Designing a minibinder for an archaeal aminomethyltransferase

The target is an archaeal aminomethyltransferase, or possibly one domain of it: MKETPLYQYHREKSRITEFAGFEMPLWYTSISEEHLAVRNRVGIFDVSHMGRILLNGPDSDEFLDHLIPTRAALQPPGKSFYTLLLNERGGIEDDLIVLKNAANDYLLVVNAVNTSKDLEHVTKRAKEYRVGVSGITSQSTMIAIQGPEAKRALKEAVSVNLEELKRFRFLPYTTSGHRCLISRTGYTGEDGFEMIILDSGVEKPHFALKIWNELAGRATPCGLGARDSLRIEAGYPLYGQELDENTNPFEADLSWVVAMDKPEFVGKSALEEISRQKESRIRRGVVLSEKVPRPGFEILNGSGEQVGRVTSGTFSPLIRRGIALCYLAIDYSEPRTPVEVKVRDSTAPAEVTRPPFYDESRYGWKRERE

The starting binder has this sequence: MSEDKELLESLGFEKDVKKYEELLKKYGVENPEKHVEDAKIFIAMAGDNPLKAFEKFVKLAKK

Here is the predicted structure of the unmutated complex.
Amino acid sequence: MKETPLYQYHREKSRITEFAGFEMPLWYTSISEEHLAVRNRVGIFDVSHMGRILLNGPDSDEFLDHLIPTRAALQPPGKSFYTLLLNERGGIEDDLIVLKNAANDYLLVVNAVNTSKDLEHVTKRAKEYRVGVSGITSQSTMIAIQGPEAKRALKEAVSVNLEELKRFRFLPYTTSGHRCLISRTGYTGEDGFEMIILDSGVEKPHFALKIWNELAGRATPCGLGARDSLRIEAGYPLYGQELDENTNPFEADLSWVVAMDKPEFVGKSALEEISRQKESRIRRGVVLSEKVPRPGFEILNGSGEQVGRVTSGTFSPLIRRGIALCYLAIDYSEPRTPVEVKVRDSTAPAEVTRPPFYDESRYGWKRERE
Amino acid sequence: MSEDKELLESLGFEKDVKKYEELLKKYGVENPEKHVEDAKIFIAMAGDNPLKAFEKFVKLAKK
């Protein structure tokens, strides 16, 4: 069982669960209290279990443009952008964030369950290019800082002007001799940041622990429970739930990452064929009037016919309803469409929603200023 | 299958708060009212057998 650089803190302060081969905090105080701390104030998350892969070398722009469906070479330095790794059938092998430091110089942040697979795959494909590939997961630490008070919580911990850092951008900085990155990205729907400490990892955790302890005095430590409930509330997919190797970007409502006008990329031919056909289903949300949804629950129309299936479910402490991410037949995918979620021998009334599930004037990165 | 599994499969959220509290208390959780929302979240997150997920949640909450 693997440990993050921050495990010493989690062992003493949290309830530990296994995720992707890591011993991770499930909660420190309460899932729902941590969830609400992010929505109303600010939370911090250890996300060091996610994979971090460096790409560099004179062909890295060309290589990455070929590897992913998104344009990499055209992105400006300092950009953080979401993309996918596709198979040749157009199915999703992973979703990830890419940080472009400079021409031909990238950092990939990948899902923990896929780190070994992605590193091996990228390394094999890179052999045809002048590209260096390095996994740095265990040598680095990653912390998410999320919520309307995230800038305030970080003020003393970073040496960059966070007011000038725009969403989906990152800046390098050095503090106490340690090289770091701060990216204005997240997985909660709130404004927030993700910090990467490049040279404090599992073997040298002291600096990472120092930073974490300082942040824990100004923000609520949050575990994987709250991370999951928050991302569902925001409508964000999770690999292995909403996304898998048999799901294409179009049905997943991720067509915006696909640059079909690129001459070549892995999966392009399959996506061209798929695009000539009408999608039969699409990723959506549902809000339930009662009951708590779980993955695999069937979604029915008014005639009792199955029109969808839940992929992730939770109870939202914010709106106080069961909510789910799902796939729905196209004909039933419009917001406010009434549906039923099948719960054993009965059903729960539900309504199709296009996430986020919360009022964006009050919560999330679009919230109105007080 | 056990009565607890069938109950967990059928429980709502606002309407069933007392039933969740009673079930948490039955399994030895102190101050059950403080754990109802977290139990709902954890069971949904775990996805599989709701009784097994509930028993796992109880084990963690009793620490």
């Amino acid at each position: 069982m693997k440990e993050t650089p921050l495990y010493q803190y989690h062992r003493e302060k949290s309830r530990i669960t296994e995720f992707a081969g890591f011993e991770m905090p499930l909660w420190y105080t309460s899932i729902s209290e941590e969830h609400l701390a992010v929505r109303n104030r600010v939370g911090i998350f250890d996300v060091s279990h996610m994979g971090r892969i460096l790409l560099n070398g004179p062909d890295s722009d060309e290589f990455l443009d070929h590897l992913i469906p998104t344009r990499a070479a055209l992105q400006p330095p300092g950009k953080s952008f979401y993309t996918l790794l596709l198979n040749e059938r157009g199915g999703i092998e992973d979703d990830l964030i890419v940080l472009k430091n400079a021409a031909n110089d990238y950092l990939l942040v990948v899902n923990a369950v896929n780190t070994s697979k992605d590193l091996e795959h990228v390394t094999k494909r890179a052999k045809e290019y002048r590209v260096g590939v390095s996994g740095i997961t265990s040598q680095s630490t990653m912390i998410a800082i999320q919520g309307p008070e995230a800038k305030r919580a970080l003020k003393e911990a970073v040496s960059v002007n966070l007011e000038e850092l725009k969403r989906f951008r990152f800046l390098p900085y050095t503090t106490s001799g340690h090289r770091c990155l701060i990216s204005r990205t997240g997985y909660t729907g709130e404004d927030g940041f993700e910090m990467i400490i490049l040279d404090s990892g599992v073997e040298k955790p002291h600096f990472a622990l120092k930073i974490w302890n300082e942040l824990a005095g100004r923000a609520t430590p949050c575990g994987l429970g709250a991370r999951d409930s928050l991302r569902i509330e925001a409508g964000y997919p999770l690999y292995g739930q909403e996304l898998d190797e048999n799901t294409n970007p179009f049905e997943a409502d991720l067509s915006w990452v696909v640059a079909m006008d690129k001459p070549e990329f892995v999966g392009k031919s399959a996506l061209e064929e798929i695009s000539r056909q009408k999608e039969s289903r699409i990723r959506r949300g549902v809000v339930l009037s009662e009951k708590v949804p779980r993955p695999g629950f069937e979604i029915l129309n008014g005639s009792g016919e199955q029109v969808g299936r839940v992929t992730s479910g939770t109870f939202s402490p914010l709106i106080r309803r069961g909510i789910a991410l799902c796939y729905l037949a196209i004909d039933y995918s419009e917001p406010r469409t009434p549906v039923e979620v099948k719960v054993r021998d009965s059903t729960a009334p539900a309504e199709v929603t296009r996430p986020p599930f919360y009022d964006e004037s009050r919560y999330g990165w679009k919230r109105e200023r007080e | 299958m056990s009565e607890d599994k069938e109950l967990l499969e059928s429980l709502g959220f606002e309407k069933d708060v007392k039933k969740y509290e009673e079930l948490l208390k039955k399994y030895g959780v102190e101050n059950p009212e403080k754990h109802v929302e977290d139990a709902k979240i954890f069971i949904a997150m775990a996805g599989d057998n709701p009784l097994k997920a509930f028993e796992k949640f109880v084990k963690l909450a009793k620490k």

None of these binders has been made or tested; all structures and binding effects are computed predictions.

1. Are G47I and F57L together expected to increase the affinity of the starting binder, our first template? Its loop residue G47 grazes target R294, and F57, in helix 4, rests against target W27. No; a large decrease is expected. The variant cannot be placed on the target with confidence. Isoleucine may crowd the loop, or leucine may cover the tryptophan less well than an aromatic ring does, but we cannot separate the two effects.

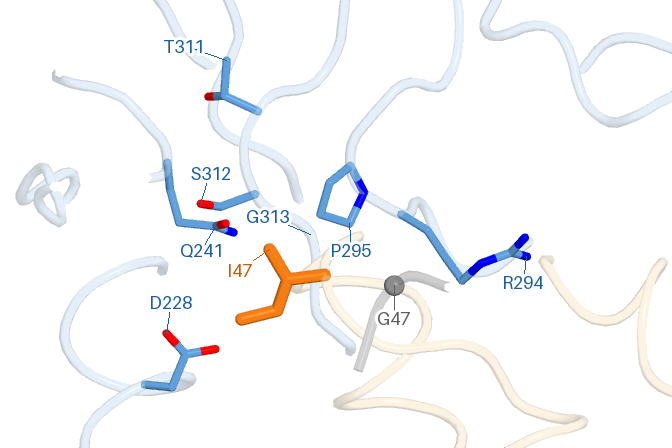
G47I, with the variant overlaid on the earlier pose near target D228, R294 and P295; close-ups show the old side chain in gray, the new one in orange and target residues in blue. Each close-up shows one of several predicted models, with close polar atoms joined by dashes; the text goes by what most predictions agree on, which may be fewer bonds.

2. Does I41A confer improved recognition of the target in the model? I41, in binder helix 3, nestles against target I31, S32, F315 and P317. No, predicted recognition worsens sharply. No reliable binding position emerges. Since this replacement comes alone, we can infer that the largely nonpolar patch needs more bulk than alanine's methyl group provides.

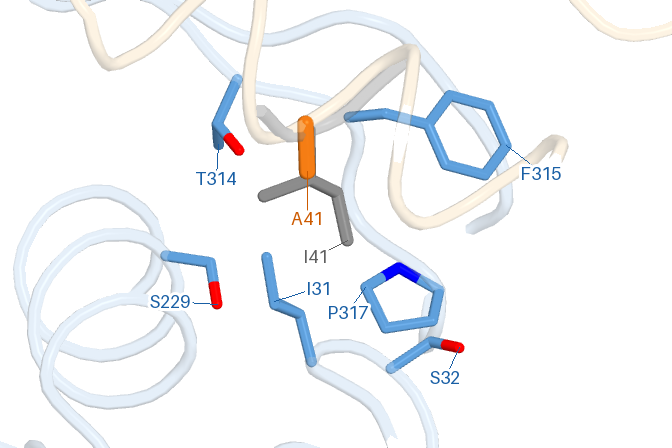
I41A beside target I31, S32, F315 and P317.

3. True or false: K15R with A44K strengthens predicted binding. Binder K15, in a loop, only brushes target E290, while A44 in helix 3 lies against target T314. False; modelled binding gets much weaker. The arrangement of the complex becomes uncertain. Lysine to arginine keeps the charge, so a long, charged side chain in alanine's small space is the likelier problem, though neither replacement is tried alone.

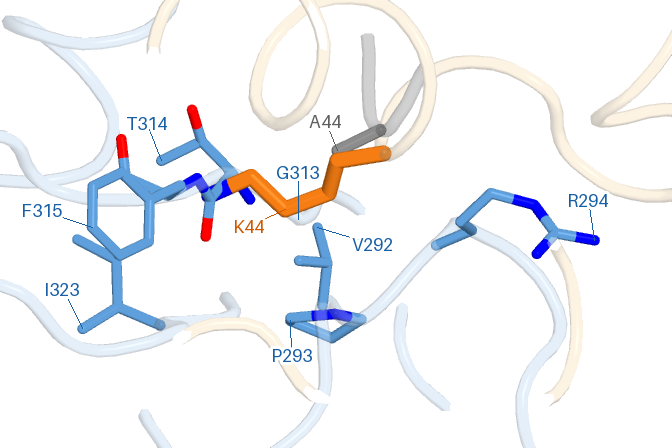
A44K, with the variant overlaid on the earlier pose near target V292, G313 and T314.

4. Is the G12Q and D38F variant predicted to bind more tightly than the template? Binder loop residue G12 has no lasting target contact. D38, in helix 3, hydrogen-bonds to target S30 and S32 and to the backbone of I31 and S32. No, it is predicted to bind far less tightly. The model finds no convincing fit. Phenylalanine cannot make the carboxylate's hydrogen bonds, a plausible cause, although losing the flexible glycine could also matter.

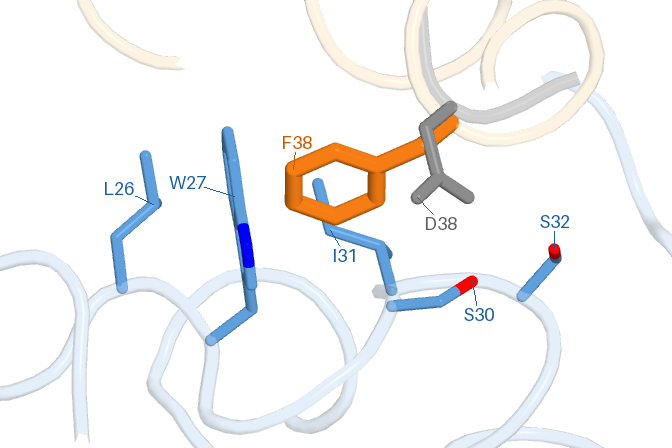
D38F, with the variant overlaid on the earlier pose near target S30, I31 and S32.

5. Could you tell me whether K40L with A61L loses or gains predicted affinity? K40, in binder helix 3, leans on target V292 and F315, and A61 in helix 4 hardly reaches target W27. It gains predicted affinity, and becomes the template. L40 keeps contact with V292, and L61 now sits against W27. Binder L11 also settles against target V292 and R294, making a backbone-to-backbone hydrogen bond with V292. Both leucines face nonpolar partners, which probably helps, but neither can be credited alone.

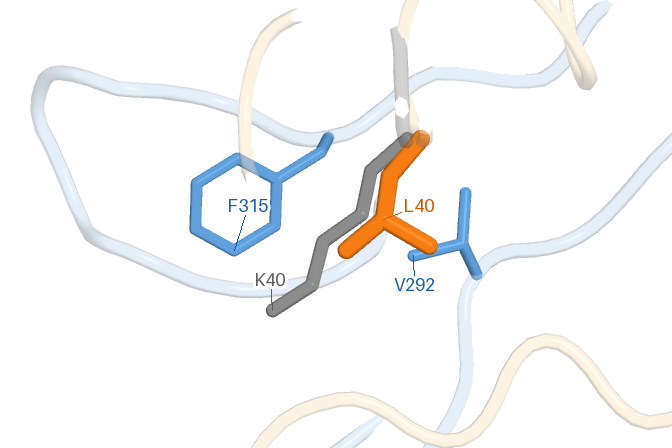
K40L beside target V292 and F315.

6. Is E9G expected to increase affinity for the target? E9, in binder helix 1, lies against target R344 and forms a salt bridge with it. No; essentially no change is expected, and the template stays. Glycine only skims target R294, V343 and R344. The salt bridge seems dispensable, perhaps because water competes for both charges.

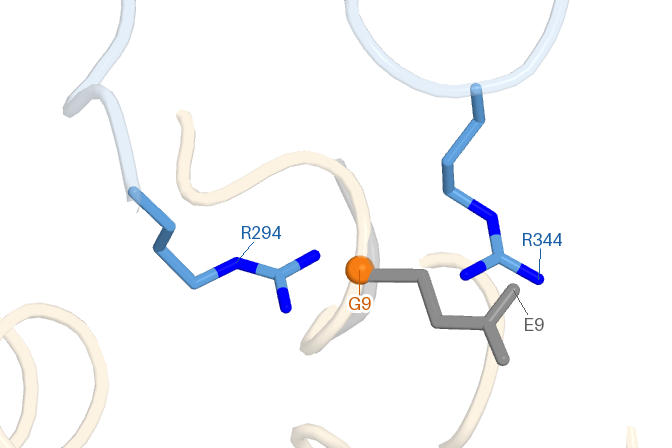
E9G beside target R294 and R344.

7. Does L61D improve predicted recognition? The template's L61, in helix 4, presses on target W27. No, recognition is predicted to be far worse. Aspartate scarcely meets target R15 and W27, and the salt bridge from binder E14 to target R321 disappears. A short, charged side chain is probably a poor partner for the tryptophan ring, even with an arginine nearby.

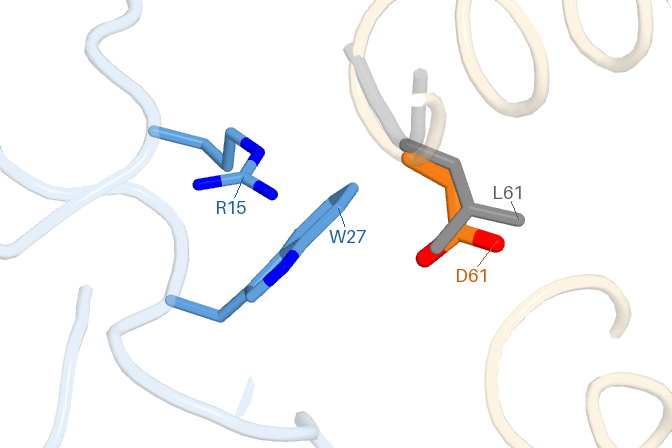
L61D beside target R15 and W27.

8. True or false: F13E with I41G strengthens modelled binding. Binder loop residue F13 touches target F315 and shares a backbone hydrogen bond with E290, while I41 covers target I31, S32, F315 and P317. False; predicted binding gets much weaker. E13 keeps the backbone bond and forms a salt bridge with target K291, but sits near the like charge of E290. G41 only grazes target T314 and F315. Given step 2, removing the isoleucine could be enough to explain the loss, so the cost of F13E remains unknown.

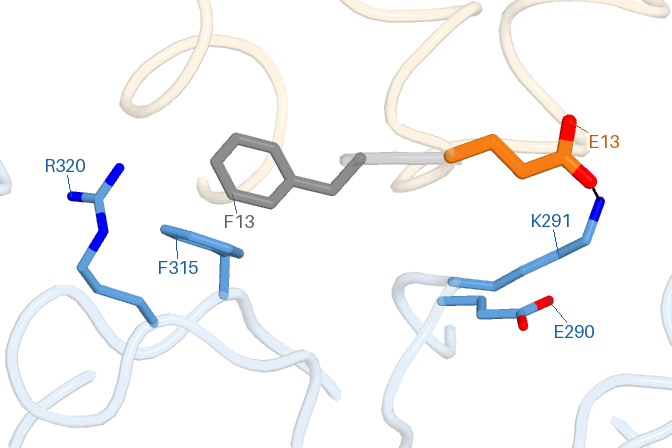
F13E beside target E290, K291 and F315.

9. Does the E9D variant bind more tightly than the template in the model? Again we replace the helix 1 glutamate that pairs with target R344. No, it is predicted to bind about as tightly, and is not carried forward. The shorter aspartate preserves the salt bridge and adds a hydrogen bond from its backbone to target R294. With glycine also tolerated, this side chain appears to matter little.

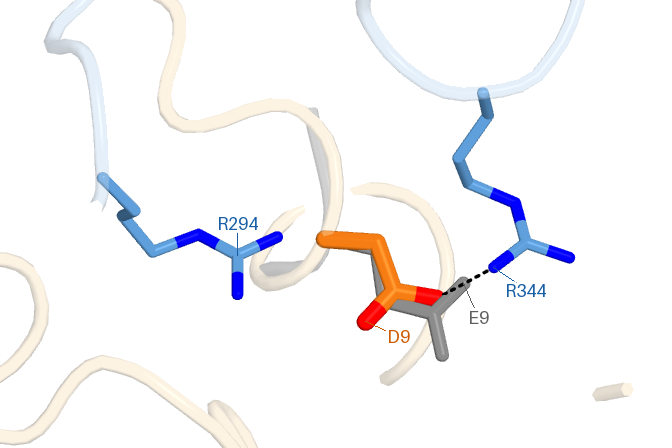
E9D beside target R294 and R344.

10. Would you say that E6M with E14L loses or gains predicted affinity? Binder E6, in helix 1, just brushes target R344, and loop residue E14 makes a salt bridge with target R321. Neither gain nor loss is predicted, so we keep the template. M6 finds no stable partner, and L14 lightly touches target S289. The bridge to R321 seems unnecessary, and the added nonpolar side chains apparently find little to cover.

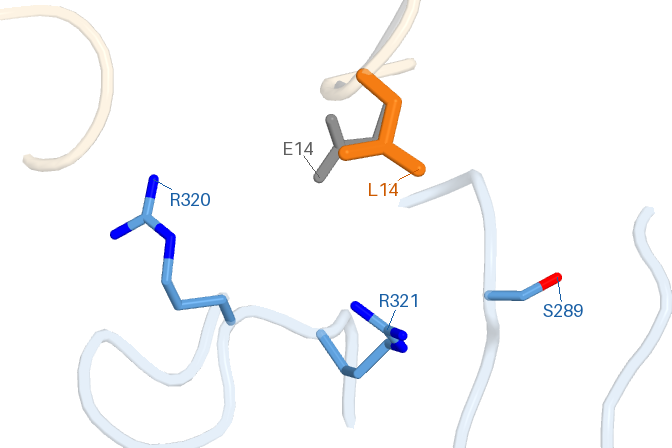
E14L beside target S289, R320 and R321.

11. Are E14D and K15E together expected to increase affinity? In this binder loop, E14 pairs with target R321, while K15 has no persistent contact in the current template. No; little change is expected, and both are set aside. D14 hardly reaches target S289 and R321, and E15 stays free of steady contacts. Tolerance of both a shortened side chain and a reversed charge suggests that these positions contribute little.

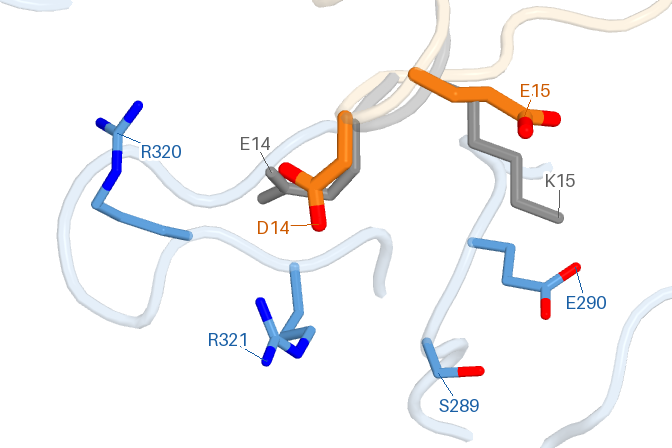
E14D and K15E near target S289, E290, R320 and R321.

12. Does K63E confer better predicted recognition? K63, the binder's last residue, lies against target R15 and hydrogen-bonds to it through its own backbone. No; predicted recognition is about the same, and lysine stays. E63 still touches R15, but loses the hydrogen bond and forms no salt bridge. Opposite charges need not pair, particularly at a chain end that may be mobile.

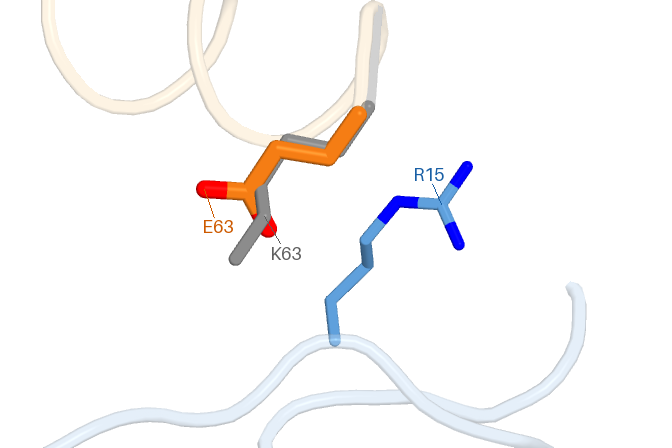
K63E beside target R15.

13. True or false: L61N strengthens predicted binding. Here the binder leucine resting on target W27 gives way to an uncharged amide. False; computed binding gets much weaker. N61 turns to target R15 and I16, hydrogen-bonding to the I16 backbone. Binder H35 and D38 now meet target W27, while binder E9 loses R344 and L11 loses its backbone bond to V292. The binder appears to shift, and its new contacts seemingly fail to make up for those it gives up.

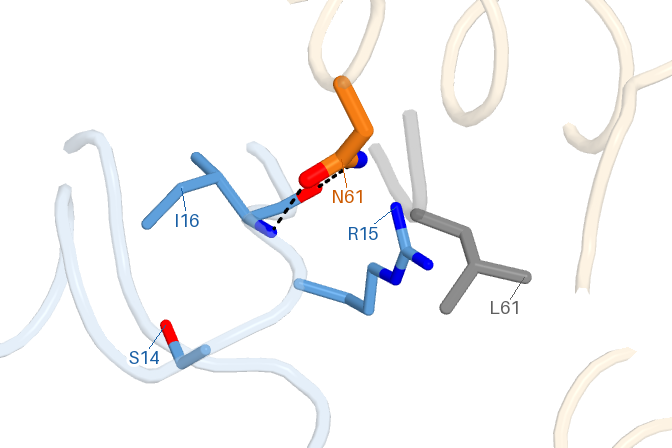
L61N near target S14, R15 and I16, with the old binder overlaid on the new pose.

14. Is the S10N variant predicted to bind more tightly than the template? S10, in binder helix 1, makes only glancing contact with target K291 and V343. Yes, it is predicted to bind more tightly, and it becomes the template. Asparagine touches the same residues just as lightly, and the salt bridge from binder E14 to target R321 is lost. The contacts do not explain this gain.

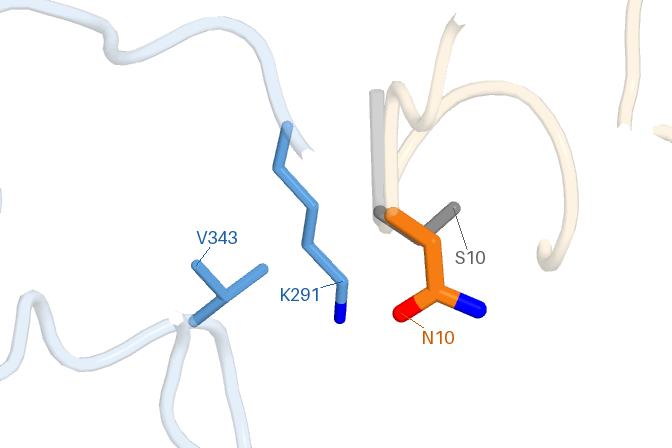
S10N beside target K291 and V343.

15. Can you tell me whether L61Q loses or gains affinity in the prediction? In this template, L61 rests on target W27, and its backbone hydrogen-bonds to target R15. It loses a great deal of predicted affinity. Glutamine barely reaches either residue, and binder F13 loses its contact with target S289 and its backbone bond to E290. Aspartate, asparagine and glutamine all fare poorly here, which points to polarity as the problem more than charge or length.

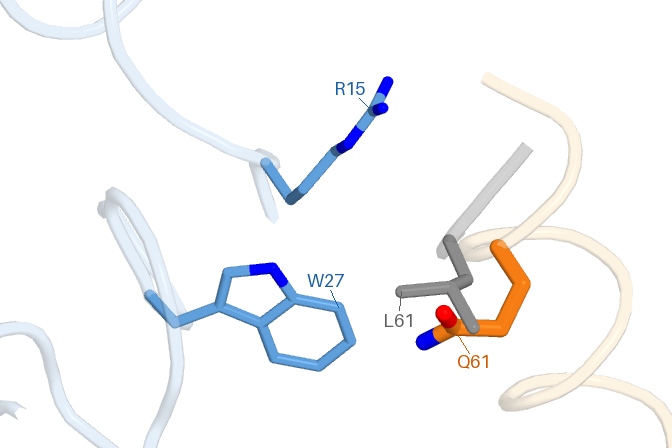
L61Q beside target R15 and W27.

16. Is E37K expected to increase affinity? E37, in binder helix 3, lies against target F315 and forms a salt bridge with R320. No; a large decrease is expected. The model can no longer settle on a binding position. Lysine would put a positive charge beside the arginine, probably turning attraction into repulsion. This reversal does not tell us whether a neutral residue would serve.

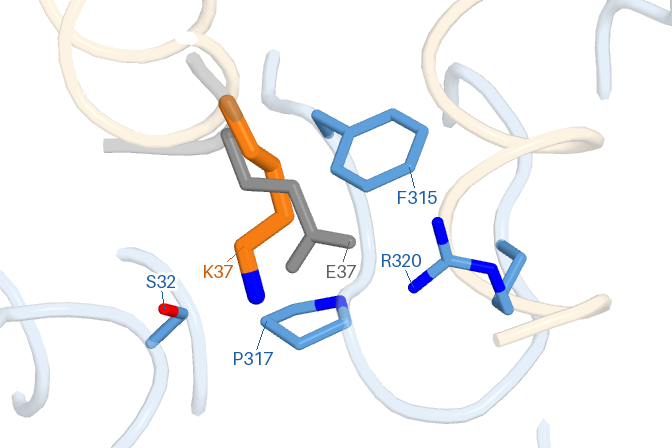
E37K, with the variant overlaid on the earlier pose near target F315, P317 and R320.

17. Do G12K and A44D together improve predicted recognition? Binder G12 skims target E290 and K291, while A44 lightly touches target V292 through P295, G313 and T314. No, predicted recognition worsens greatly. K12 forms a salt bridge with E290, and D44 presses against V292, G313 and T314, hydrogen-bonding to the T314 backbone. Binder E14 and K15 gain salt bridges too, but L11 loses its hold on target V292 and R294. Either replacement may displace that loop; as in steps 3 and 4, the pairing prevents us from assigning the cause.

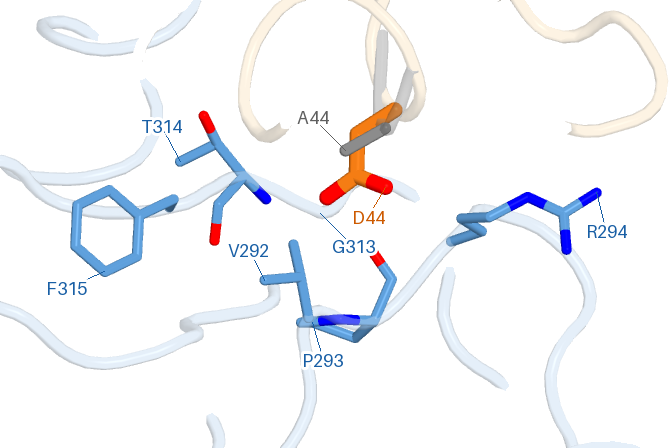
A44D beside target V292, R294, G313 and T314.

The best design carries K40L and A61L from step 5 and S10N from step 14. It is predicted to bind far better than the starting binder, with a confidently modelled interface: MSEDKELLENLGFEKDVKKYEELLKKYGVENPEKHVEDALIFIAMAGDNPLKAFEKFVKLLKK

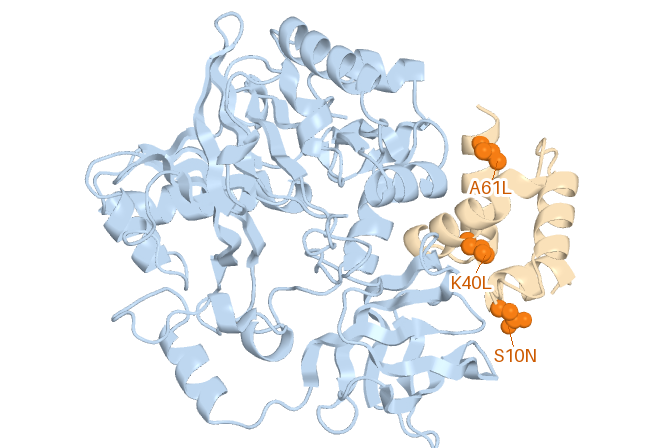
The whole final complex, with the target in pale blue, the binder in pale orange and the side chains that differ from the start as orange spheres.

What, then, does this target want? The predictions favor a bulky nonpolar side chain at binder position 41, against target I31, F315 and P317, and leucine at 61, against target W27. They favor keeping glutamate at 37, opposite target R320. Leucine at 40 is supported only together with L61, and asparagine at 10 is favored for reasons the contacts leave unclear.

With less direct evidence, they favor retaining binder D38 for hydrogen bonds to target S30 through S32, F13 beside target F315, and F57 beside target W27, along with small residues at 12, 44 and 47. The loop backbone also takes part, with binder L11 and F13 hydrogen-bonding to target V292 and E290.

The predictions argue against shrinking position 41, making 61 polar or making 37 positive. Positions 6, 9, 14, 15 and 63 tolerate the replacements tried, and extra salt bridges or hydrogen bonds are no guarantee of better predicted binding.